Client: The target is a bacterial four helix bundle protein: MVHSHEDLEVWKRAMDLVDSIYGITNQLPDSERFGLVSQMQRASVSVPANIAEGCGRESTKDLLRHLAIAQGSLSELRTLILITQRRNYVKKEVTTENLKLSETVARLLSGFRRSLRKKLSEG

The starting binder is a nanobody, numbered sequentially along its chain: QLQLVESGGGLVQAGGSLRLSCTASGSSRSAGWFRQGPGKEREFVAVIYVWSGSTYYVDSVKGRFTISRDNAKNTLYLQMNSLKSEDTAVYYCAATGLGGLRFYEYWGKGTRVTVSS

A model of the two together, with the target as the first chain:
């Protein structure tokens, strides 16, 4: 039984990503308050939130379903970061850092999902 | 509210080393270093993340620079080895406050590093 999602590297990196996205969205113009700001913040929070919820479920299948939702939210977030970059709202070095952090989260999430699928098929 | 003071800059020969320090007036979340060379835009150098403790570096400094922090002293460090003339810049410390949802919300005034050939 998983002791706590807070021990998971993927959750920790996802929390770092949330912090970073809130930093980006504070630099966006007021005209984006209900657009990119809202969408980016929601998508970023959804990633660690779904990891946590899945880990609170009793079955591996439920965990995998929530991790799939987390991965979808991460894909949405990466697209929104790219839009922010193209609009030149935030300095390029900051958006590049965010994209790298999001790539790390994506790789960890994919590895976690793969490991769980193997355990489910073996058992 | 968070004040950041950099120190440790100076004149150094190519191939030499320097350690920069950034003392904060209080605790912070993720923190990092930026630099601005003569006539250039400010660029990212390194960050240490609060949740994971992981670090990330711009490619041009990987293997030569090491970011670290001492939370008891509220101090961020940048160990710079094998310095090159291209590393000549004003180095800025930047940090995210404890209650802040603003990445790199606070900035120091900078410390100058000059690498002579």
């Amino acid at each position: 039984m998983v002791h706590s999602h807070e021990d998971l590297e993927v959750w920790k990196r996802a929390m770092d990503l949330v912090d970073s996205i809130y930093g980006i969205t504070n630099q966006l113009p007021d005209s984006e308050r209900f657009g990119l700001v809202s969408q980016m913040q929601r998508a970023s929070v959804s990633v660690p939130a779904n990891i946590a919820e899945g880990c609170g479920r009793e079955s591996t299948k439920d965990l995998l379903r929530h991790l799939a939702i987390a991965q979808g939210s991460l894909s949405e977030l990466r697209t929104l970061i790219l839009i922010t970059q193209r609009r030149n709202y935030v300095k390029k070095e900051v958006t590049t850092e965010n994209l790298k952090l999001s790539e790390t989260v994506a790789r960890l999430l994919s590895g976690f999902r793969r490991s769980l699928r193997k355990k489910l098929s073996e058992g | 509210q968070l004040q950041l003071v950099e120190s440790g800059g100076g004149l150094v020969q190519a191939g030499g080393s320097l350690r920069l320090s950034c003392t904060a007036s209080g605790s912070s979340r993720s923190a990092g270093w930026f630099r601005q060379g003569p006539g250039k835009e400010r660029e990212f150098v390194a960050v240490i993340y609060v949740w994971s403790g992981s670090t990330y570096y711009v490619d041009s400094v990987k293997g030569r620079f090491t970011i670290s922090r001492d939370n008891a002293k509220n101090t961020l460090y940048l160990q710079m080895n094998s310095l090159k003339s291209e590393d000549t810049a004003v180095y800025y410390c930047a940090a995210t406050g404890l209650g802040g949802l603003r990445f790199y919300e606070y900035w120091g005034k900078g410390t100058r590093v000059t690498v002579s050939s």

Consultant: All structures, and all verdicts on whether binding rises, falls or holds, are computed rather than measured.

Client: Assume Ser52→Arg and Tyr104→Arg were introduced into the binder. Is binding predicted to drop?

Consultant: Yes, it is predicted to drop, so the start remains the incumbent, our best design so far. Both substitutions bring in long, positive side chains, but neither design has a reliable placement on the target, so contacts cannot explain the loss.

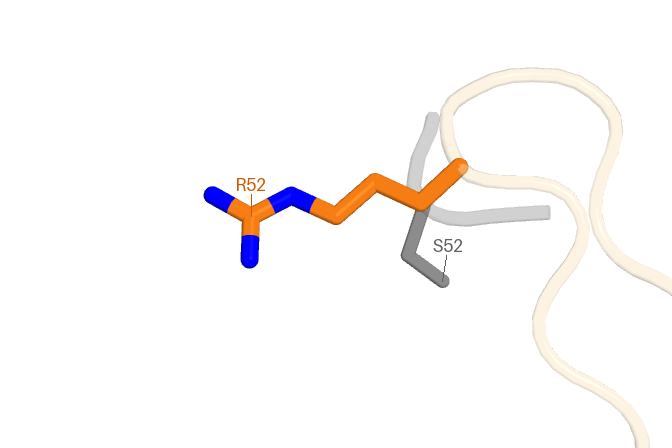
Ser52→Arg, with the old binder laid onto the new pose, the old side chain gray and the new orange; target residues, blue in close-ups, are too distant to appear. Throughout, dashed lines are the polar contacts of just the one model drawn; the text counts only contacts that most of the models share.

Client: Is the Leu101→Trp mutant a weaker or stronger partner?

Consultant: Apparently neither, by prediction, so the incumbent stays. The leucine has no dependable position, whereas the tryptophan rests against target Tyr22. Aromatic rings often pack well together, yet this pairing brings no evident gain.

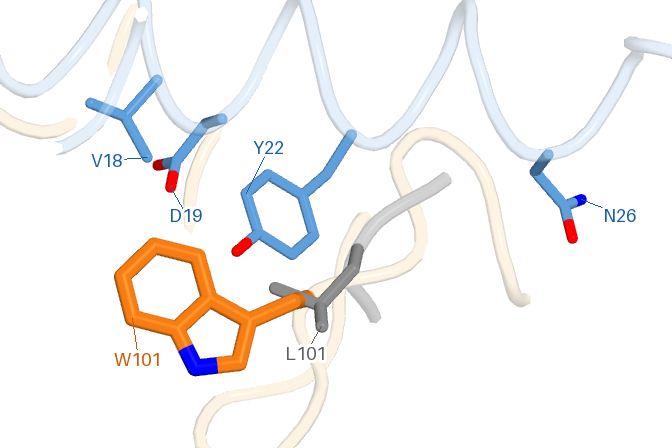
Leu101→Trp, with target Val18, Asp19, Tyr22 and Asn26.

Client: If Trp51→Tyr were made, would binding suffer?

Consultant: No, it is expected to hold steady, and the incumbent is kept. One aromatic side chain replaces a larger one, but the binding geometry is too uncertain to say what either touches.

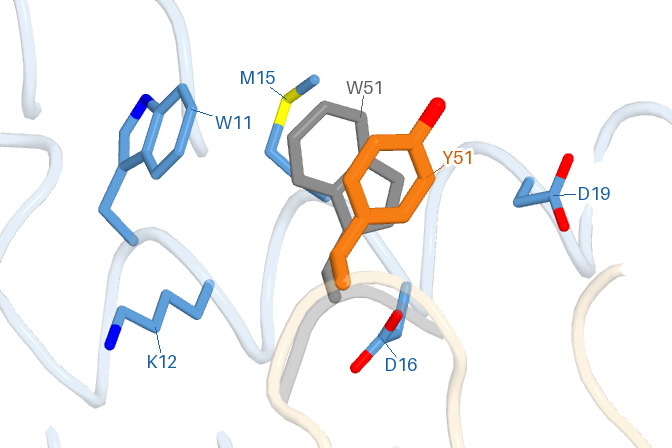
Trp51→Tyr, with target Trp11, Lys12, Met15, Asp16 and Asp19.

Client: Assume Tyr49→Asn and Leu101→Tyr were introduced. Is binding predicted to fall?

Consultant: Yes, a fall is predicted, and neither is retained. The binder loses a ring at one position and gains one at another. With no trustworthy pose before or after, the cause stays open.

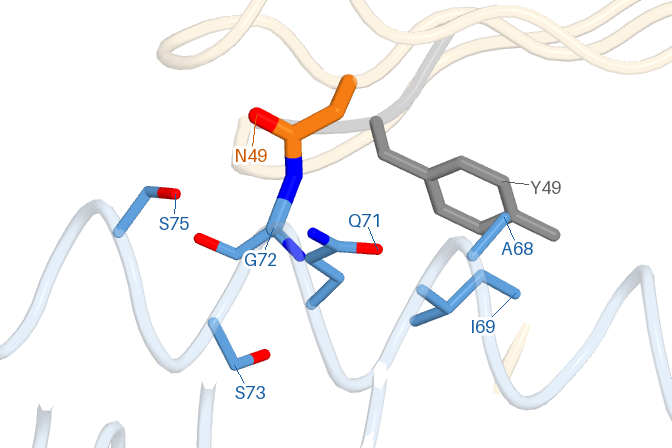
Tyr49→Asn, with the old binder laid onto the new pose and target residues including Ala68, Ile69, Gln71 and Ser75.

Client: Is the mutant with Arg29→Lys and Trp51→Tyr a weaker or stronger partner?

Consultant: Neither, the predictions suggest, so the start is still the incumbent. These conservative substitutions preserve a positive charge and an aromatic ring, which may be why little changes, though the docking remains unresolved.

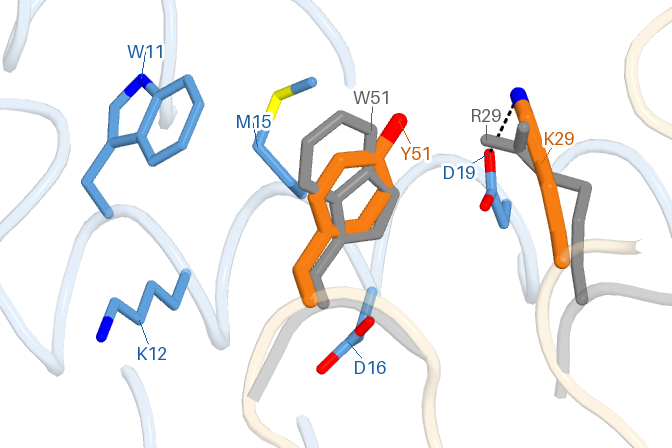
Trp51→Tyr and Arg29→Lys, with target Trp11, Lys12, Met15, Asp16 and Asp19.

Client: If Phe103→Gly were made, would binding suffer?

Consultant: No, predicted binding actually improves, and this mutant becomes the incumbent. The binder now adopts a credible pose, with Gly103 just grazing target Gly23 and Asn26. Since glycine offers almost no contact, the benefit may come from less crowding or a freer backbone in this version of the loop.

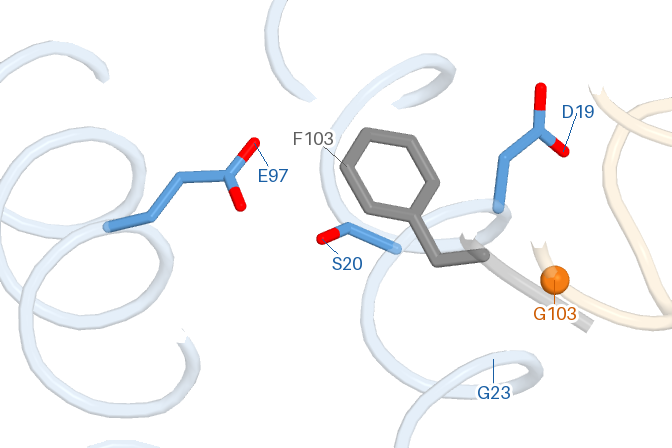
Phe103→Gly, with target Asp19, Ser20, Gly23 and Glu97.

Client: Assume Tyr49→Asn and Gly99→Tyr were introduced. Is binding predicted to drop?

Consultant: Yes, it is predicted to drop sharply, so both are discarded. In the incumbent, Tyr49 lies against target Asp16 and Leu101 and hydrogen-bonds to target Glu97, while binder Gly99 brushes target Asp19. The mutant cannot be placed reliably. Asparagine may be too short to span those contacts, or the new tyrosine may crowd the loop.

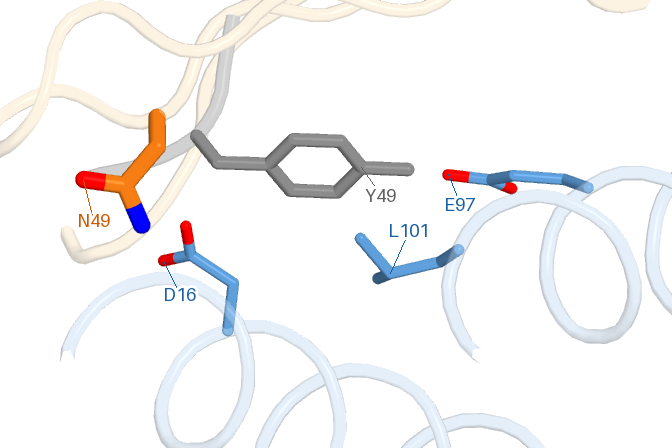
Tyr49→Asn, with the mutant laid onto the earlier pose beside target Asp16, Glu97 and Leu101.

Client: Is the mutant with Trp51→Gln and Leu101→Val a weaker or stronger partner?

Consultant: Weaker, it appears from the predictions, and the incumbent stands. Its Trp51 covers target Trp11, Lys12, Met15 and Asp16, with a backbone hydrogen bond to Asp16 and another hydrogen bond to Asp19. Binder Leu101 meets target Tyr22. Both replacements offer less nonpolar surface, which may be why the mutant lacks a convincing pose.

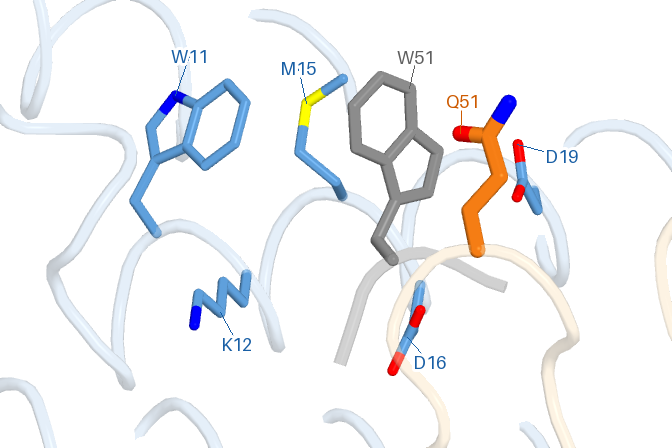
Trp51→Gln, with target Trp11, Lys12, Met15, Asp16 and Asp19.

Client: If Ser30→Arg and Arg102→Gly were made, would binding suffer?

Consultant: No, computed binding improves, and both enter the incumbent. Ser30 has no lasting contact, whereas Arg30 reaches target Glu97 to form a salt bridge. Arg102 has a backbone hydrogen bond to target Asn26, while Gly102 only skims that residue and Gly23.

The pose also shifts. Binder Arg29 pairs with target Asp19, and binder Phe34 and Arg42 settle against target Glu93, while Trp51 loses its links to target Asp16 and Asp19. Better charge matching and a more flexible loop are both plausible contributors.

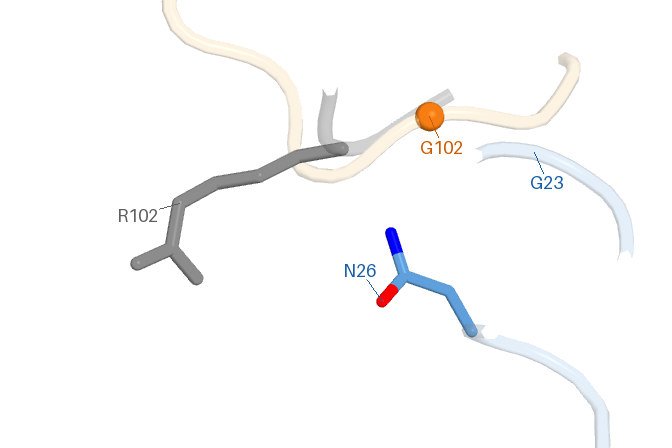
Arg102→Gly, with target Gly23 and Asn26.

Client: Assume Trp51→Tyr and Gly102→Arg were introduced. Is binding predicted to decline?

Consultant: Yes, a decline is predicted, so the incumbent holds. Trp51 nestles against target Trp11, Lys12 and Met15, but the smaller tyrosine keeps no consistent contact. Arg102 merely brushes target Asn26, much as glycine does. Lost packing, a less accommodating loop or both could be responsible.

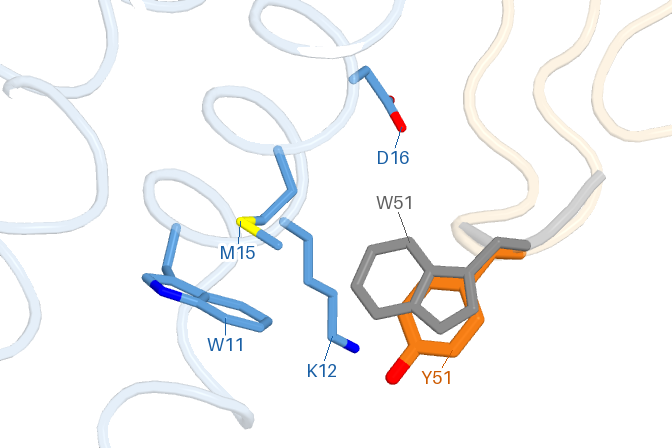
Trp51→Tyr, with target Trp11, Lys12, Met15 and Asp16.

Client: Is the mutant with Arg30→Ser and Gly102→Lys a weaker or stronger partner?

Consultant: Weaker, as modelled, and it is set aside. Serine gives up the salt bridge to target Glu97, and Lys102, like glycine, hardly meets target Gly23 and Asn26. The binder shifts, losing the bridge to target Asp19 and the packing against target Glu93. Its Glu41 now pairs with target Lys91 and its Trp51 regains target Asp16, apparently without making up the difference.

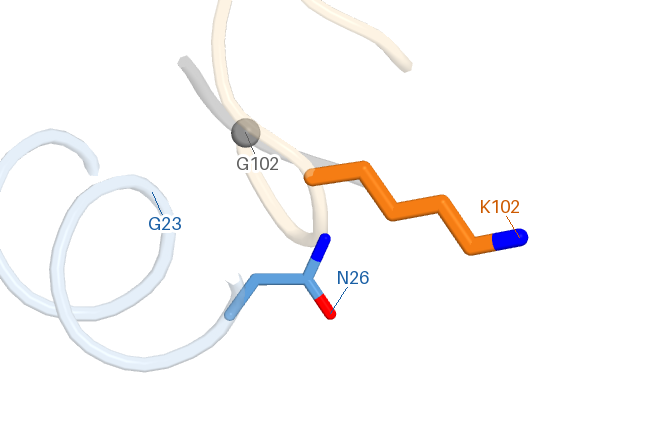
Gly102→Lys, with target Gly23 and Asn26.

Client: If Tyr49→Asp and Thr55→Arg were made, would binding suffer?

Consultant: Yes, predicted binding suffers badly, and the incumbent is unchanged. No reliable pose remains. Aspartate removes the tyrosine's packing ring and would put negative charge near target Asp16 and Glu97. Thr55 lightly touches target Arg13, so arginine there could also meet a like charge. Repulsion is plausible at either site.

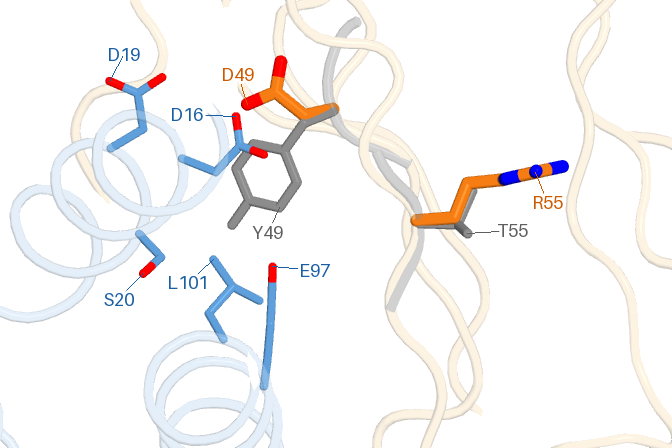
Tyr49→Asp and Thr55→Arg, with the mutant laid onto the earlier pose beside target Asp16, Asp19, Ser20, Glu97 and Leu101.

Client: Assume Val47→Ala were introduced. Is binding predicted to drop?

Consultant: No, it is predicted to stay level, and the incumbent keeps valine. Val47 sits against target Glu97, which alanine scarcely reaches, while binder Thr55 gains a backbone hydrogen bond to target Arg13. Either these changes offset each other or the valine contact matters little.

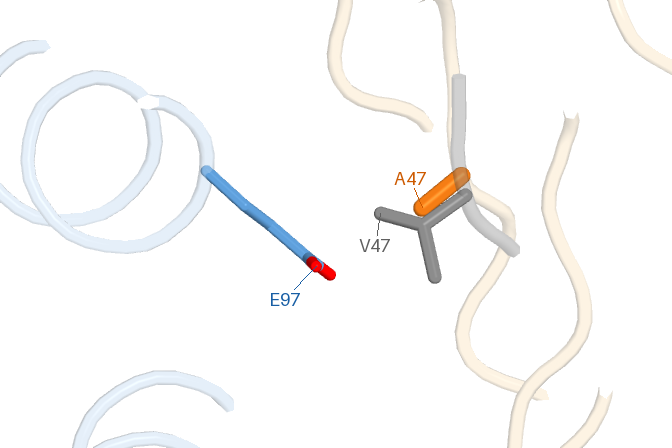
Val47→Ala, with target Glu97.

Client: Is the Gly102→Thr mutant a weaker or stronger partner?

Consultant: Much weaker, by prediction, so glycine stays. Both residues only graze target Gly23 and Asn26, and binder Trp51 even gains a hydrogen bond to target Asp16, so the contacts do not explain it. This lone substitution suggests that the loop needs a backbone shape that is easy for glycine and difficult for branched threonine.

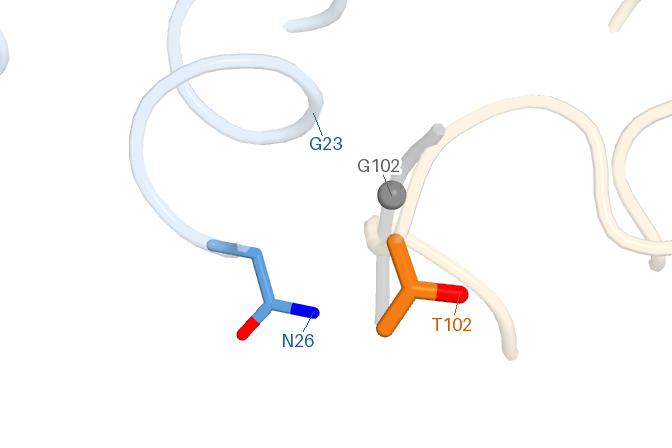
Gly102→Thr, with target Gly23 and Asn26.

Client: If Val47→Ile and Leu101→Gln were made, would binding suffer?

Consultant: Yes, it is expected to suffer, and neither is adopted. Isoleucine meets target Glu97 as valine does. Gln101 leans on target Asn26 but lacks the leucine's backbone hydrogen bond to it. Binder Tyr49 trades its hydrogen bond to target Glu97 for one to the backbone of target Asp16. Those losses may outweigh a new hydrogen bond from Arg30 to target Ser20 and new packing of Phe44 against target Lys100.

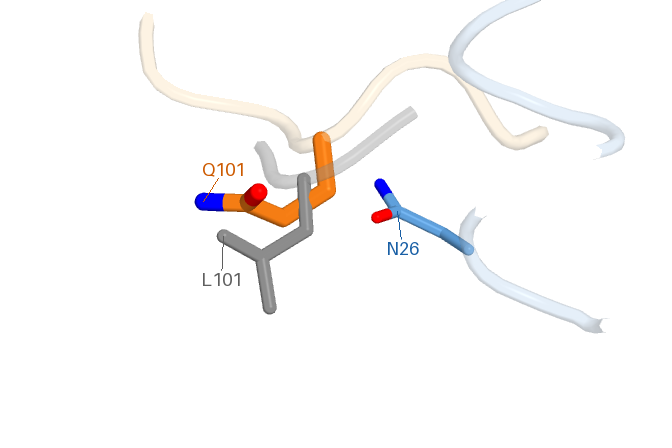
Leu101→Gln, with target Asn26.

Client: Assume Arg29→Lys and Gly103→Phe were introduced. Is binding predicted to drop?

Consultant: No, it is predicted to rise, making this the incumbent. Lys29 loses the arginine's salt bridge to target Asp19 and finds no stable partner. However, where Gly103 only skirts target Gly23 and Gln27, Phe103 packs against target Gln27 and Val94, and binder Val58 gains contact with target Thr96.

Removing this same ring helps the starting design, so its value may depend on context, perhaps on having Gly102 beside it. With two substitutions together, neither earns sole credit.

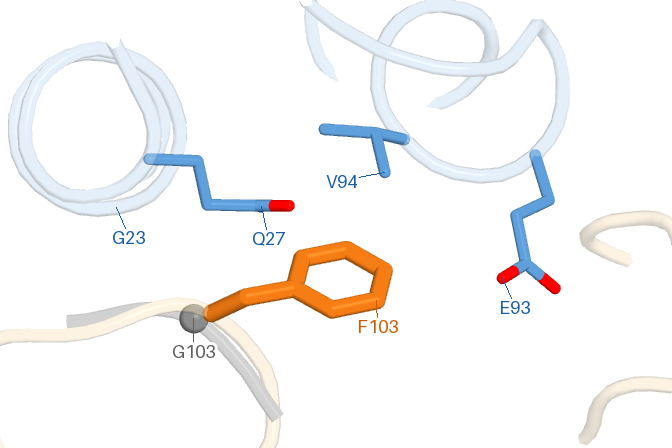
Gly103→Phe, with target Gly23, Gln27, Glu93 and Val94.

Client: Is the mutant with Tyr49→His and Phe103→Ser a weaker or stronger partner?

Consultant: Weaker, the predictions indicate, so the incumbent remains. His49 still meets target Asp16 but loses target Leu101 and the hydrogen bond to Glu97. Ser103 exchanges packing against target Gln27 and Val94 for a hydrogen bond to Asn26. Binder Arg30 adds one to target Ser20, while Val58 leaves target Thr96. The new polar contacts seem poor compensation for the lost packing.

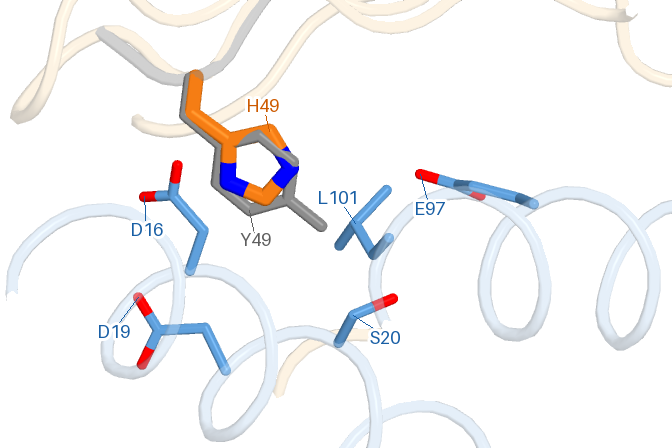
Tyr49→His, with target Asp16, Asp19, Ser20, Glu97 and Leu101.

Client: If Ser54→Asp and Tyr104→Thr were made, would binding suffer?

Consultant: Yes, modelled binding suffers severely, and both are rejected. Ser54 rests on target Arg13 and hydrogen-bonds to it and Asp16, while Tyr104 packs against and hydrogen-bonds to target Glu97. The mutant has no dependable placement. Aspartate might be repelled by target Asp16 despite the nearby arginine, and threonine probably lacks tyrosine's reach.

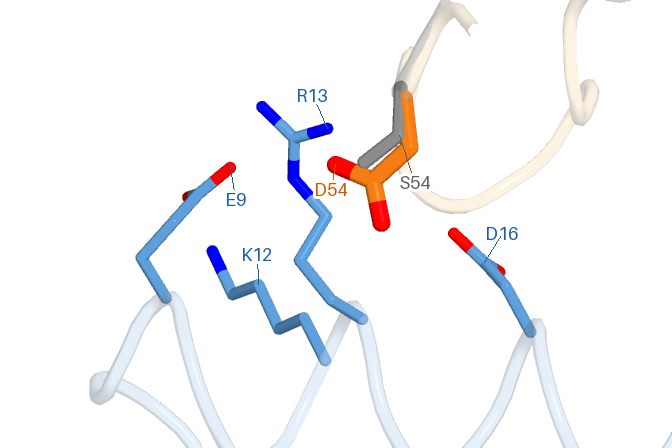
Ser54→Asp, with the mutant laid onto the earlier pose beside target Glu9, Lys12, Arg13 and Asp16.

Client: Which design ranks highest overall?

Consultant: The one that differs from the start by Arg29→Lys, Ser30→Arg and Arg102→Gly, with Phe103 restored. It is predicted to bind far better than the start, with moderate confidence in the interface. Its sequence is: QLQLVESGGGLVQAGGSLRLSCTASGSSKRAGWFRQGPGKEREFVAVIYVWSGSTYYVDSVKGRFTISRDNAKNTLYLQMNSLKSEDTAVYYCAATGLGGLGFYEYWGKGTRVTVSS

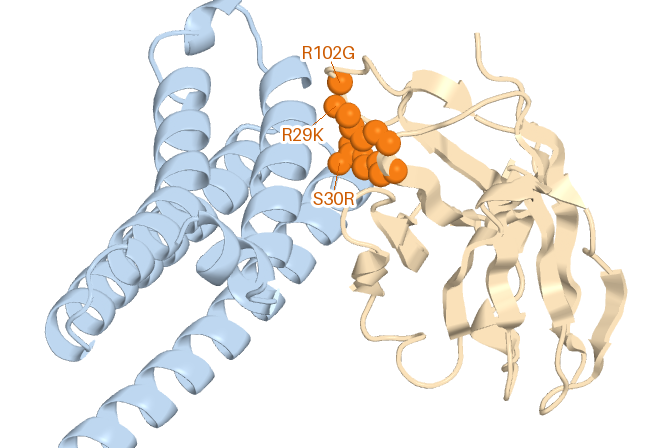
The whole final complex, with the target pale blue, the binder pale orange and side chains that differ from the start as orange spheres.

Client: What does this target want from a binder?

Consultant: The predictions favor aromatic packing and hydrogen-bond donors against its acid-rich helices. Target Glu97 takes a positive charge from binder Arg30 and hydrogen bonds from Tyr49 and Tyr104. Target Asp16 takes hydrogen bonds from binder Ser52, Ser54 and Tyr56, and target Glu93 meets binder Phe34 and Arg42. Large rings suit two other patches: binder Trp51 on target Trp11, Lys12 and Met15, and, in the final loop, binder Phe103 on target Gln27 and Val94.

They also favor glycine at binder position 102, where threonine alone is very costly, while position 47 tolerates alanine. They disfavor shrinking the binder's rings at 49, 51 and 104 in this pose, or placing acids at 49 and 54, although those warnings rest on paired substitutions.